A strand at the edge of a β-sheet offers a binder a row of backbone hydrogen-bonding groups, but those groups look much the same on any protein. To recognize one edge in particular, a binder must also suit the side chains on either side of it. On the protein-export protein SecB from a Rhodospirillaceae bacterium, that meant facing a strand in which charged and polar residues are interspersed with hydrophobic ones, with a helix close by.

The target sequence was: MNSSENKLEYSIGVRNQYLKDISFENPQAPEIFTKNIKPEVDISVDIKANIKNGNTYEVILYLKVIYQFESKIIFMIETEYGGVFDLSKIEKKDLEFVTLVECPKILFPYLRQIVSNLTSYGGYPSVLIEPIDFNSIFKQHKNKQ

The starting design, an 86-residue minibinder, was: MADFEPKVLEMYDDEEENATVVRFQISDEEGNAGNVLDLVLFLRGPNSFRLRQVTPDPPEGFSLDEVLANIQKLYRVKDEYLEENQ

Modelled complex:
Amino acid sequence: MNSSENKLEYSIGVRNQYLKDISFENPQAPEIFTKNIKPEVDISVDIKANIKNGNTYEVILYLKVIYQFESKIIFMIETEYGGVFDLSKIEKKDLEFVTLVECPKILFPYLRQIVSNLTSYGGYPSVLIEPIDFNSIFKQHKNKQ
Amino acid sequence: MADFEPKVLEMYDDEEENATVVRFQISDEEGNAGNVLDLVLFLRGPNSFRLRQVTPDPPEGFSLDEVLANIQKLYRVKDEYLEENQ
């Protein structure tokens, strides 16, 4: 049996998922499409978790994706993607980890696809953002610096 | 899909958002009165927008990304609204 670090062992009920908010800035279209540049990429993520009723939690991924070159934005995406989770089978000591690590891991593939679709609709080759290691983000937060 | 019916509820300029704000109610073309999605479109200049879902528990089958895929329909309905109220 592997250690708990290597395997999900939580019983998480997924009730609903939805895109709450999305912005797209595409200021250099269409002129940018004829240029051969290698953009600088900045991706940031934040997670919000709120109790809804009793054992039901809303978990929201905030994602910001910036592509730029020479300090000028090529495109920028900001999104809030949420889900409602039944955590009635989760022990109180595990709630923080589940809401800040496991629930985001469930949501992220859907948000990644939305970003890919949006960049394609914006005239770019589809952008598939790299996987985010929510476990490492959580551990860094607990270690404080 | 592209089978949704947008209706403008209100439209105004918002200084704090630096945007023109358009509130929509989205229904499907199948006429289900209980299946609506309220959303806000923020217009912030050329080639830039923000879409925000207002409905806290949207009906199954409605998603903001499907509206996003056919955003030109929102722009068209907004322009029709402006012509009627300008």

All structures here were computed, and each reported effect reflects a prediction of the interface rather than a measurement.

The binder laid its fourth strand along the target's edge, with Asn47, Phe49, Leu51 and Gln53 making backbone hydrogen bonds to target Asn26, Phe24, Ile22 and Lys20, respectively. Between them, binder Ser48, Arg50 and Arg52 met polar target side chains. Leu64 and Leu68, on the binder's first helix, rested against target Leu19 and Ile22. Each new design was made from the best so far, called the working design, and compared with it.

The first substitution was Phe49Ile. The binder's phenylalanine had both paired with the backbone of target Phe24 and packed against that residue. The change was predicted to be strongly deleterious, and the model could no longer place the binder with confidence. Isoleucine is hydrophobic and well suited to strands, so the loss suggested a need for the shape and reach of the aromatic ring.

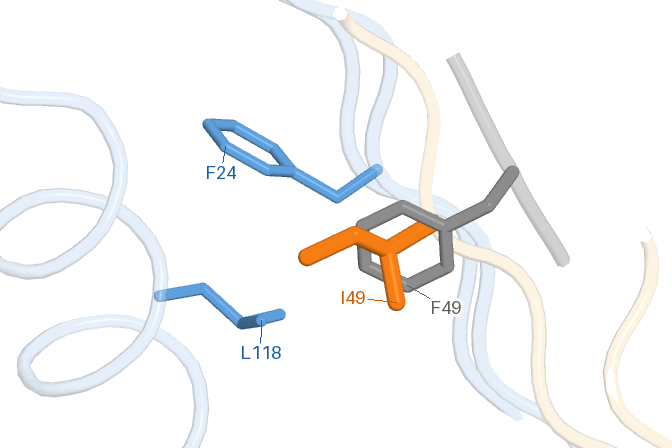
Phe49Ile beside target Phe24 and Leu118, with the old side chain in gray, the new one in orange and the target's residues in blue. Each close-up shows one of several predicted models, with close polar atoms joined by dashes; the discussion ignores those that don't recur across predictions.

Asp65Glu altered a residue of the binder's first helix that had only grazed target Leu19 and Ile114. It was predicted to be beneficial and became part of the working design. The glutamate packed against Ile114. Its extra methylene probably supplied the reach to meet that hydrophobic side chain while keeping the charge, and glutamate also tends to suit a helix better than aspartate does.

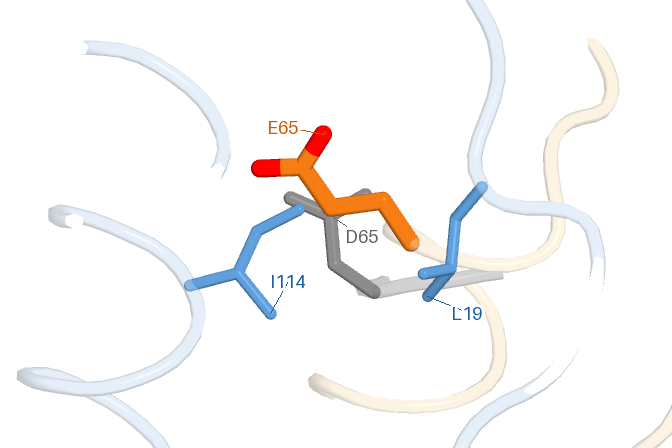
Asp65Glu with target Leu19 and Ile114.

Next came Asn47Arg + Arg50Phe + Arg52Phe. Asn47 had hydrogen-bonded to the backbone of target Asn26 and Ala29. Both arginines had formed salt bridges with target Asp21, and Arg50 also reached Glu78 and lay against Ser23. The prediction was strongly deleterious, with no reliable placement of the binder. Phenylalanines cannot answer a pair of carboxylates, which offered a likely reason, although the change at position 47 may also have contributed.

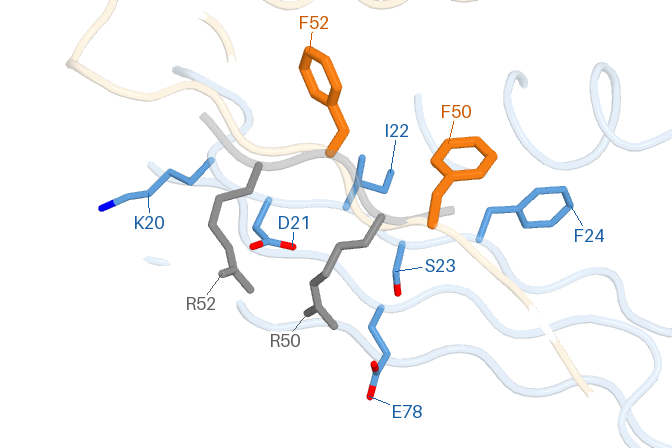
Arg50Phe and Arg52Phe, laid onto the earlier design's pose, near target Asp21, Ser23 and Glu78.

Leu51Tyr changed a binder residue whose contact with the target was a backbone pairing with Ile22. This was predicted to be highly deleterious, and the binding mode became uncertain. Tyrosine has the same backbone groups, so the contacts alone did not explain the result. Because side chains alternate along a strand, position 51 should share a face with Phe49, where a compact hydrophobic residue may fit best.

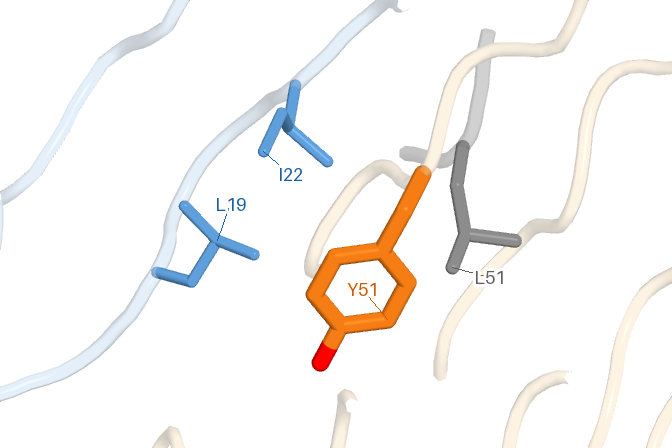
Leu51Tyr with target Leu19 and Ile22.

Phe49Tyr + Arg50Tyr + Leu68Gln replaced the binder's partners for target Phe24, for the acidic Asp21 and Glu78, and for Ile22, in that order. Together they were predicted to be strongly deleterious, leaving no dependable complex to inspect. The design added polar groups at hydrophobic contacts while removing a charge from an acidic patch, and any of these could have hurt.

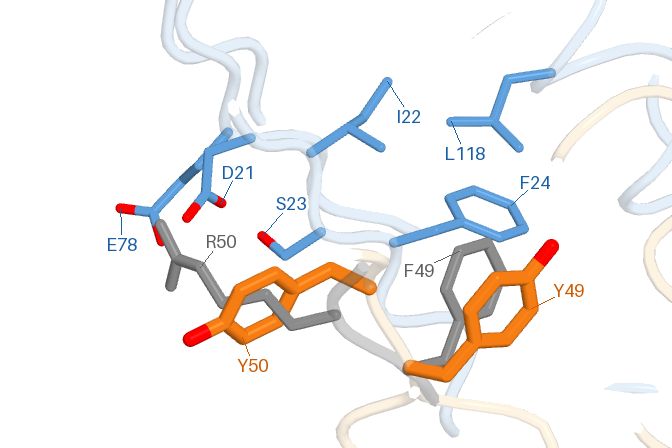
Arg50Tyr and Phe49Tyr, laid onto the earlier design's pose, with target Asp21, Phe24, Glu78 and Leu118.

With Leu51Lys, the binder residue paired with target Ile22 became long, flexible and charged. A large deleterious effect was predicted, and the model failed to settle on a position for the binder. Lysine and tyrosine differ greatly in shape, but both put a polar tip where leucine had none. That was consistent with a snug, nonpolar environment, which might support the binder's own fold as much as the interface.

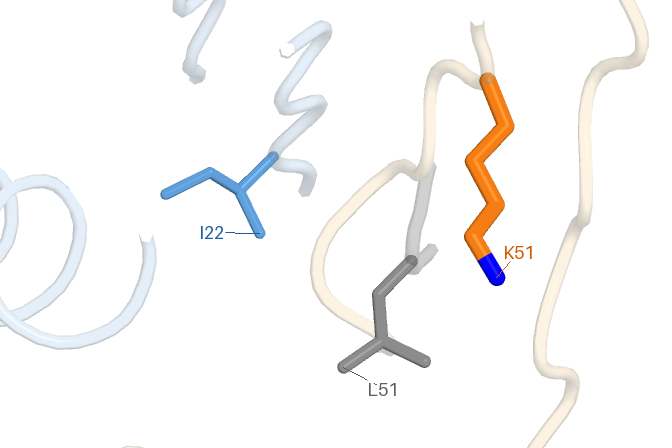
Leu51Lys, laid onto the earlier design's pose, next to target Ile22.

Phe49Ile was then tried in the design carrying Glu65, again removing the ring that had packed on target Phe24. As before, it was predicted to be strongly deleterious, and no trustworthy arrangement emerged. The added helix contact with target Ile114 apparently could not make up for the change on the strand.

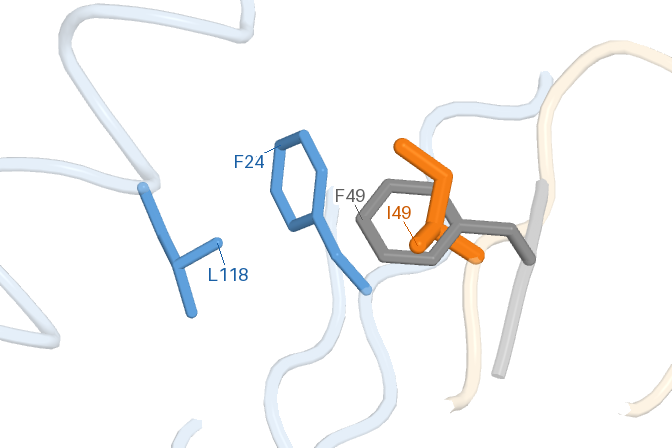
Phe49Ile with target Phe24 and Leu118.

In Ser48Leu + Arg50Glu + Glu65Leu, the original residues had touched target Glu25, the Asp21 and Glu78 pair, and Ile114, respectively. The combination was predicted to be severely deleterious, and the binder's position was left unresolved. Charge reversal at position 50 was the most obvious suspect, since it would put a carboxylate beside the target's own. Leucine at 65 might have suited Ile114, but its effect could not be separated from the others.

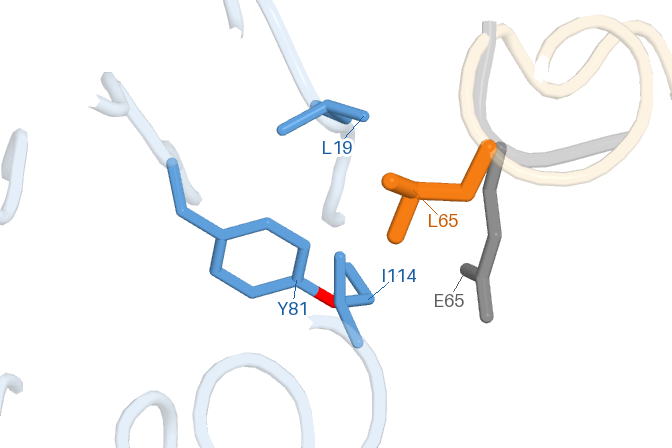
Glu65Leu, laid onto the earlier design's pose, with target Leu19, Tyr81 and Ile114.

Phe49Tyr + Leu51Met + Leu64Ile made three conservative exchanges. Phe49 and Leu51 had paired with target Phe24 and Ile22, while Leu64 had packed on target Leu19 and Lys20. The predicted effect was strongly deleterious, with no confidently docked structure. Small changes in shape may add up when several fall on the same packed face, though none could be singled out here.

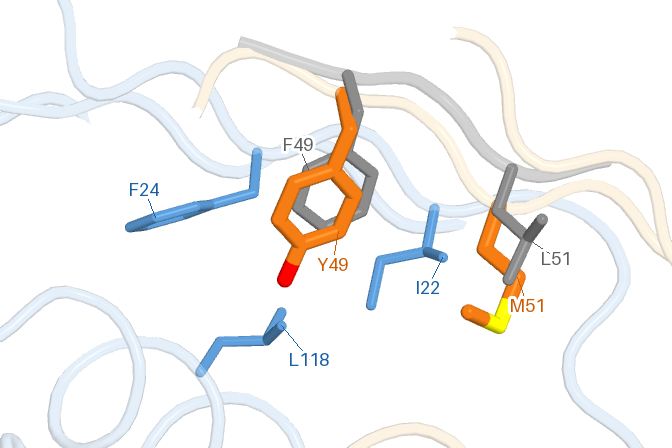
Phe49Tyr and Leu51Met near target Ile22, Phe24 and Leu118.

Another design combined Phe49Glu + Gln53Leu + Leu64Met. Besides the ring against target Phe24, it replaced Gln53, which had paired with the backbone of target Lys20, and Leu64, which had rested on Leu19 and Lys20. This too was predicted to be strongly deleterious, and the model found no convincing complex. Putting a charge against Phe24 was plausibly costly, although the other substitutions may have shared the blame.

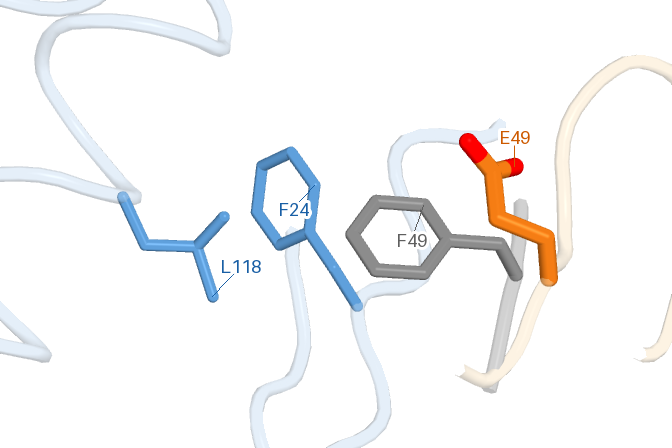
Phe49Glu, laid onto the earlier design's pose, beside target Phe24 and Leu118.

Phe49Tyr on its own added just a hydroxyl to the ring that packed against target Phe24. It was predicted to be deleterious, though less so than the other changes at this position. Tyrosine kept both the backbone pairing and the packing, and binder Leu68 gained a contact with target Leu118. The contacts therefore did not account for the decline; perhaps the hydroxyl sat poorly in nonpolar surroundings. The milder result also suggested that Tyr49 had not been the whole problem in the earlier combinations.

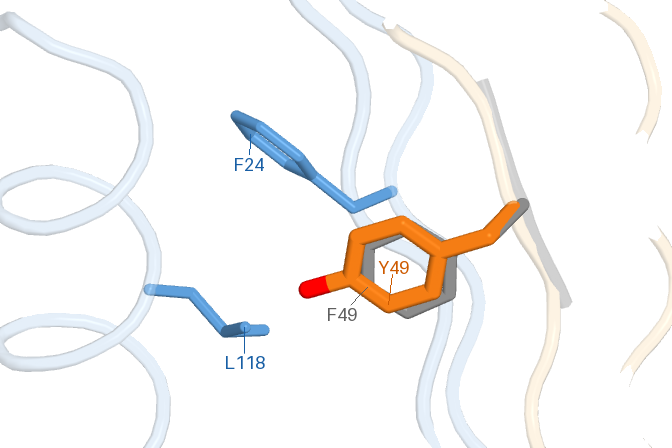
Phe49Tyr with target Phe24 and Leu118.

Leu68Trp enlarged the binder helix residue that had packed on target Ile22. The prediction came out strongly deleterious, without a reliable binding mode. Tryptophan offers more hydrophobic surface, but its rigid rings may have been too bulky to fit while the neighboring strands stayed paired.

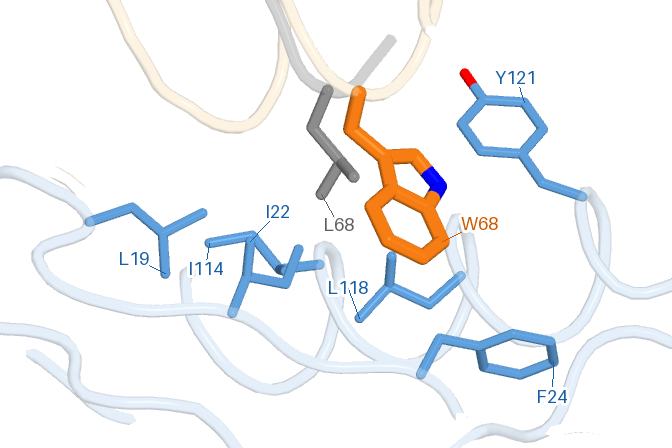
Leu68Trp among target Leu19, Ile22, Phe24, Ile114, Leu118 and Tyr121.

Phe49Ser + Gln53Leu + Leu64Phe returned to the binder's contacts with target Phe24, the Lys20 backbone, and Leu19 and Lys20. The set was predicted to be highly deleterious, and the binder could not be placed securely. Serine would leave most of the ring's space empty, and a new ring at position 64 would probably be too far away to fill it. The individual contributions remained unknown.

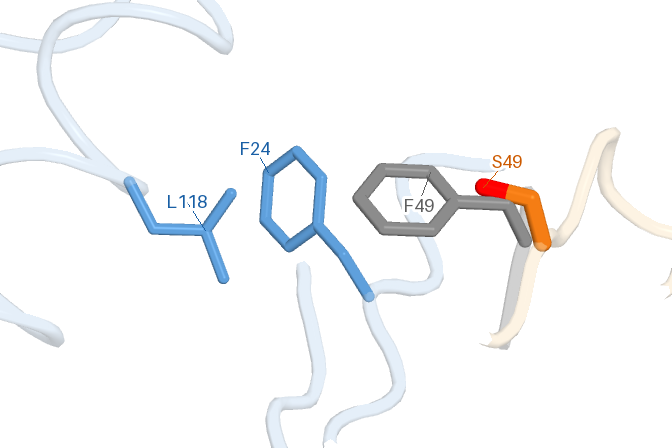
Phe49Ser, laid onto the earlier design's pose, with target Phe24 and Leu118.

Arg50Tyr + Leu51Phe + Ala69His introduced three rings. Arg50 had bridged to target Asp21 and Glu78, Leu51 had paired with Ile22, and Ala69 had only brushed target Tyr121. A strongly deleterious effect was predicted, again with an uncertain complex. Lost charge pairing and crowding at position 51 were both reasonable explanations, and the histidine could not be judged separately.

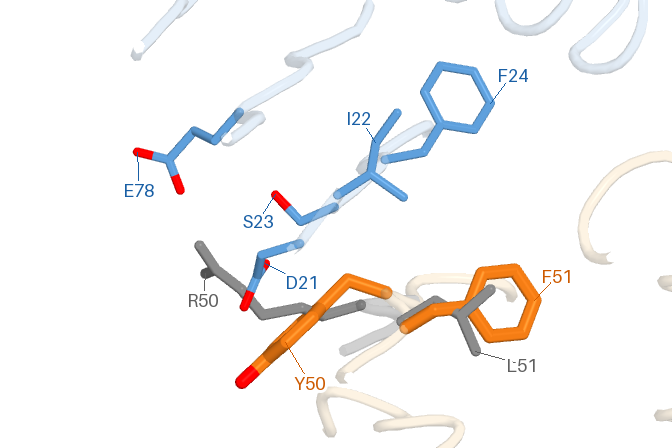
Arg50Tyr and Leu51Phe, laid onto the earlier design's pose, along target Asp21, Ile22, Ser23 and Glu78.

Asn70Asp changed a binder loop residue that had no consistent contact with the target. It was predicted to be beneficial and joined Glu65 in the working design. The aspartate made no steady contact either, but elsewhere binder Pro58 regained the packing on target Tyr18 seen in the starting design. Any benefit was presumably indirect, since nothing at position 70 itself explained it.

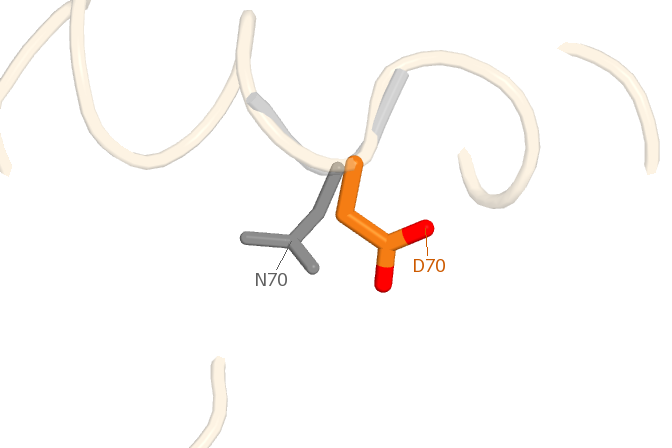
Asn70Asp, with no target residue close enough to be drawn.

Phe49Trp put a larger aromatic group in place of the ring that now packed on both target Phe24 and Leu118. It was predicted to be strongly deleterious, and confidence in the binder's placement was lost. With isoleucine, tyrosine and tryptophan each faring worse as single substitutions, the site seemed to favor phenylalanine's particular size, flatness and lack of polar groups.

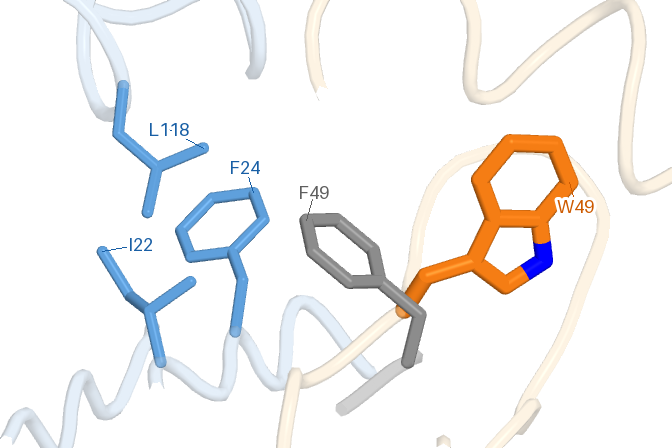
Phe49Trp, laid onto the earlier design's pose, with target Ile22, Phe24 and Leu118.

Leu82Glu lay in the binder's second helix, where the leucine had made no lasting contact with the target. The substitution was predicted to be deleterious. Glutamate made no such contact either, so the interface gave no explanation. The leucine may have helped to pack the binder itself.

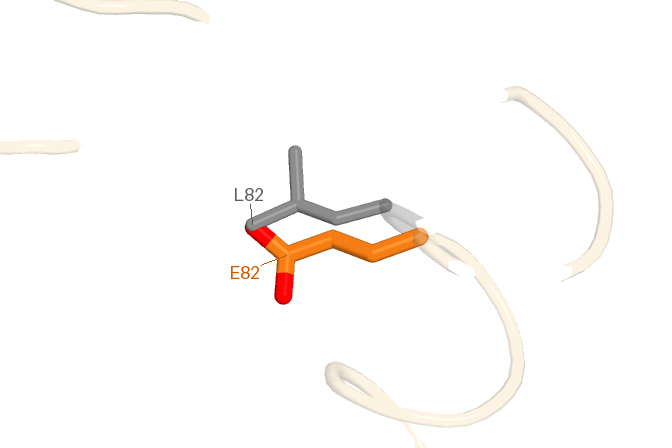
Leu82Glu, which has no target residue near enough to show.

Arg44Trp + Arg52Gln + Asp57Asn removed three charges from the binder. Arg44 had barely reached target Glu25, Arg52 had formed a salt bridge with target Asp21, and Asp57 had formed one with target Lys52. The design was predicted to be strongly deleterious. Gln52 still packed on Asp21 but lacked the salt bridge, and neither Trp44 nor Asn57 kept steady contact with the target. Binder Pro58 lost its packing on target Tyr18, while Ser48 gained a hydrogen bond to the backbone of target Asn26. The missing ion pairs were a likely cause, though no one substitution was isolated.

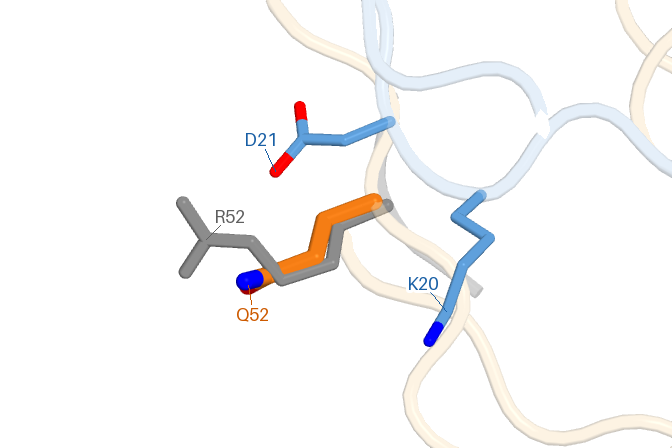
Arg52Gln beside target Lys20 and Asp21.

In Ala2Lys + Ser27Thr + Asp57Glu, the first two binder residues had no regular contact with the target, while Asp57 had been paired with target Lys52. The combination was predicted to be beneficial and became the working design. Glu57 kept the salt bridge and also packed on target Tyr18 and Val84, and neighboring Pro58 gained a backbone hydrogen bond to target Asn16. Lys2 and Thr27 still made no steady contact. The longer acidic side chain offered a plausible explanation, but the credit belonged to the three substitutions together.

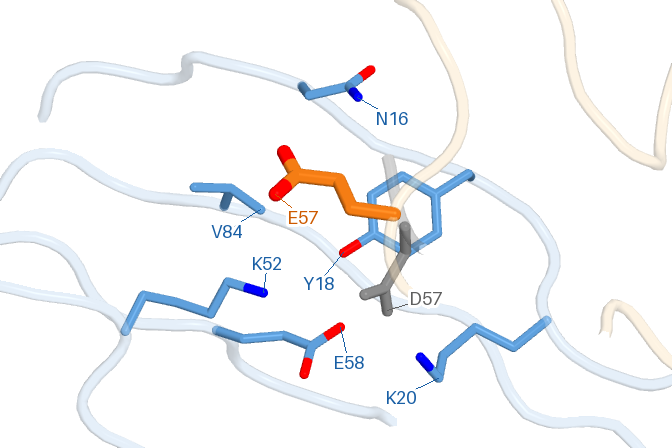
Asp57Glu with target Asn16, Tyr18, Lys52 and Val84.

That design was the best overall, carrying Ala2Lys + Ser27Thr + Asp57Glu + Asp65Glu + Asn70Asp. Its interface was modelled with confidence and was predicted to be a large improvement on the start.

Its sequence was: MKDFEPKVLEMYDDEEENATVVRFQITDEEGNAGNVLDLVLFLRGPNSFRLRQVTPEPPEGFSLEEVLADIQKLYRVKDEYLEENQ

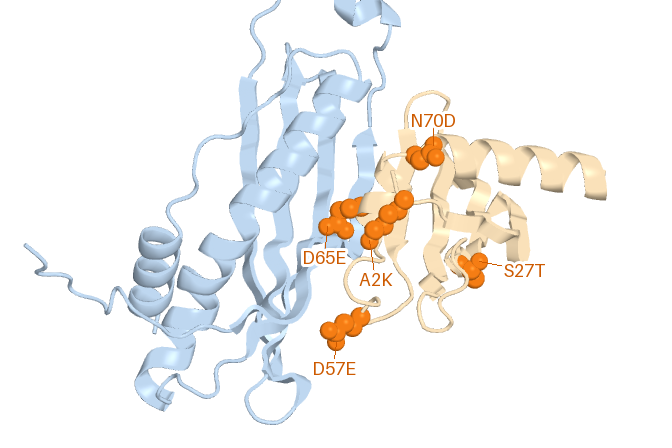
The final complex, with the target in pale blue, the binder in pale orange and the side chains that differ from the start as orange spheres.

For this target, the predictions favored an intact pairing strand, with binder positions 47, 49, 51 and 53 hydrogen-bonded to the target backbone from Asn26 to Lys20. On the hydrophobic face, they favored phenylalanine at 49 against target Phe24, leucine at 51, and leucine at 68 against target Ile22. Added bulk or polarity on this face fared poorly, as did a smaller, branched residue at 49. Leu64 was also retained, although it was only ever changed alongside other residues.

On the polar face, the favored designs kept binder Arg50 and Arg52 against target Asp21, with Arg50 also reaching Glu78. Every design that neutralized or reversed these charges was predicted to be much worse, always in combination with other substitutions. The gains came outside the pairing strand, where the predictions favored glutamate at 65 to reach target Ile114 and, less certainly, glutamate at 57 to pair with target Lys52 while packing on Tyr18 and Val84. They also preferred Asp70 and Leu82 for reasons the contacts did not reveal. Overall, they favored leaving the central strand and its packing alone and extending the reach of side chains around it.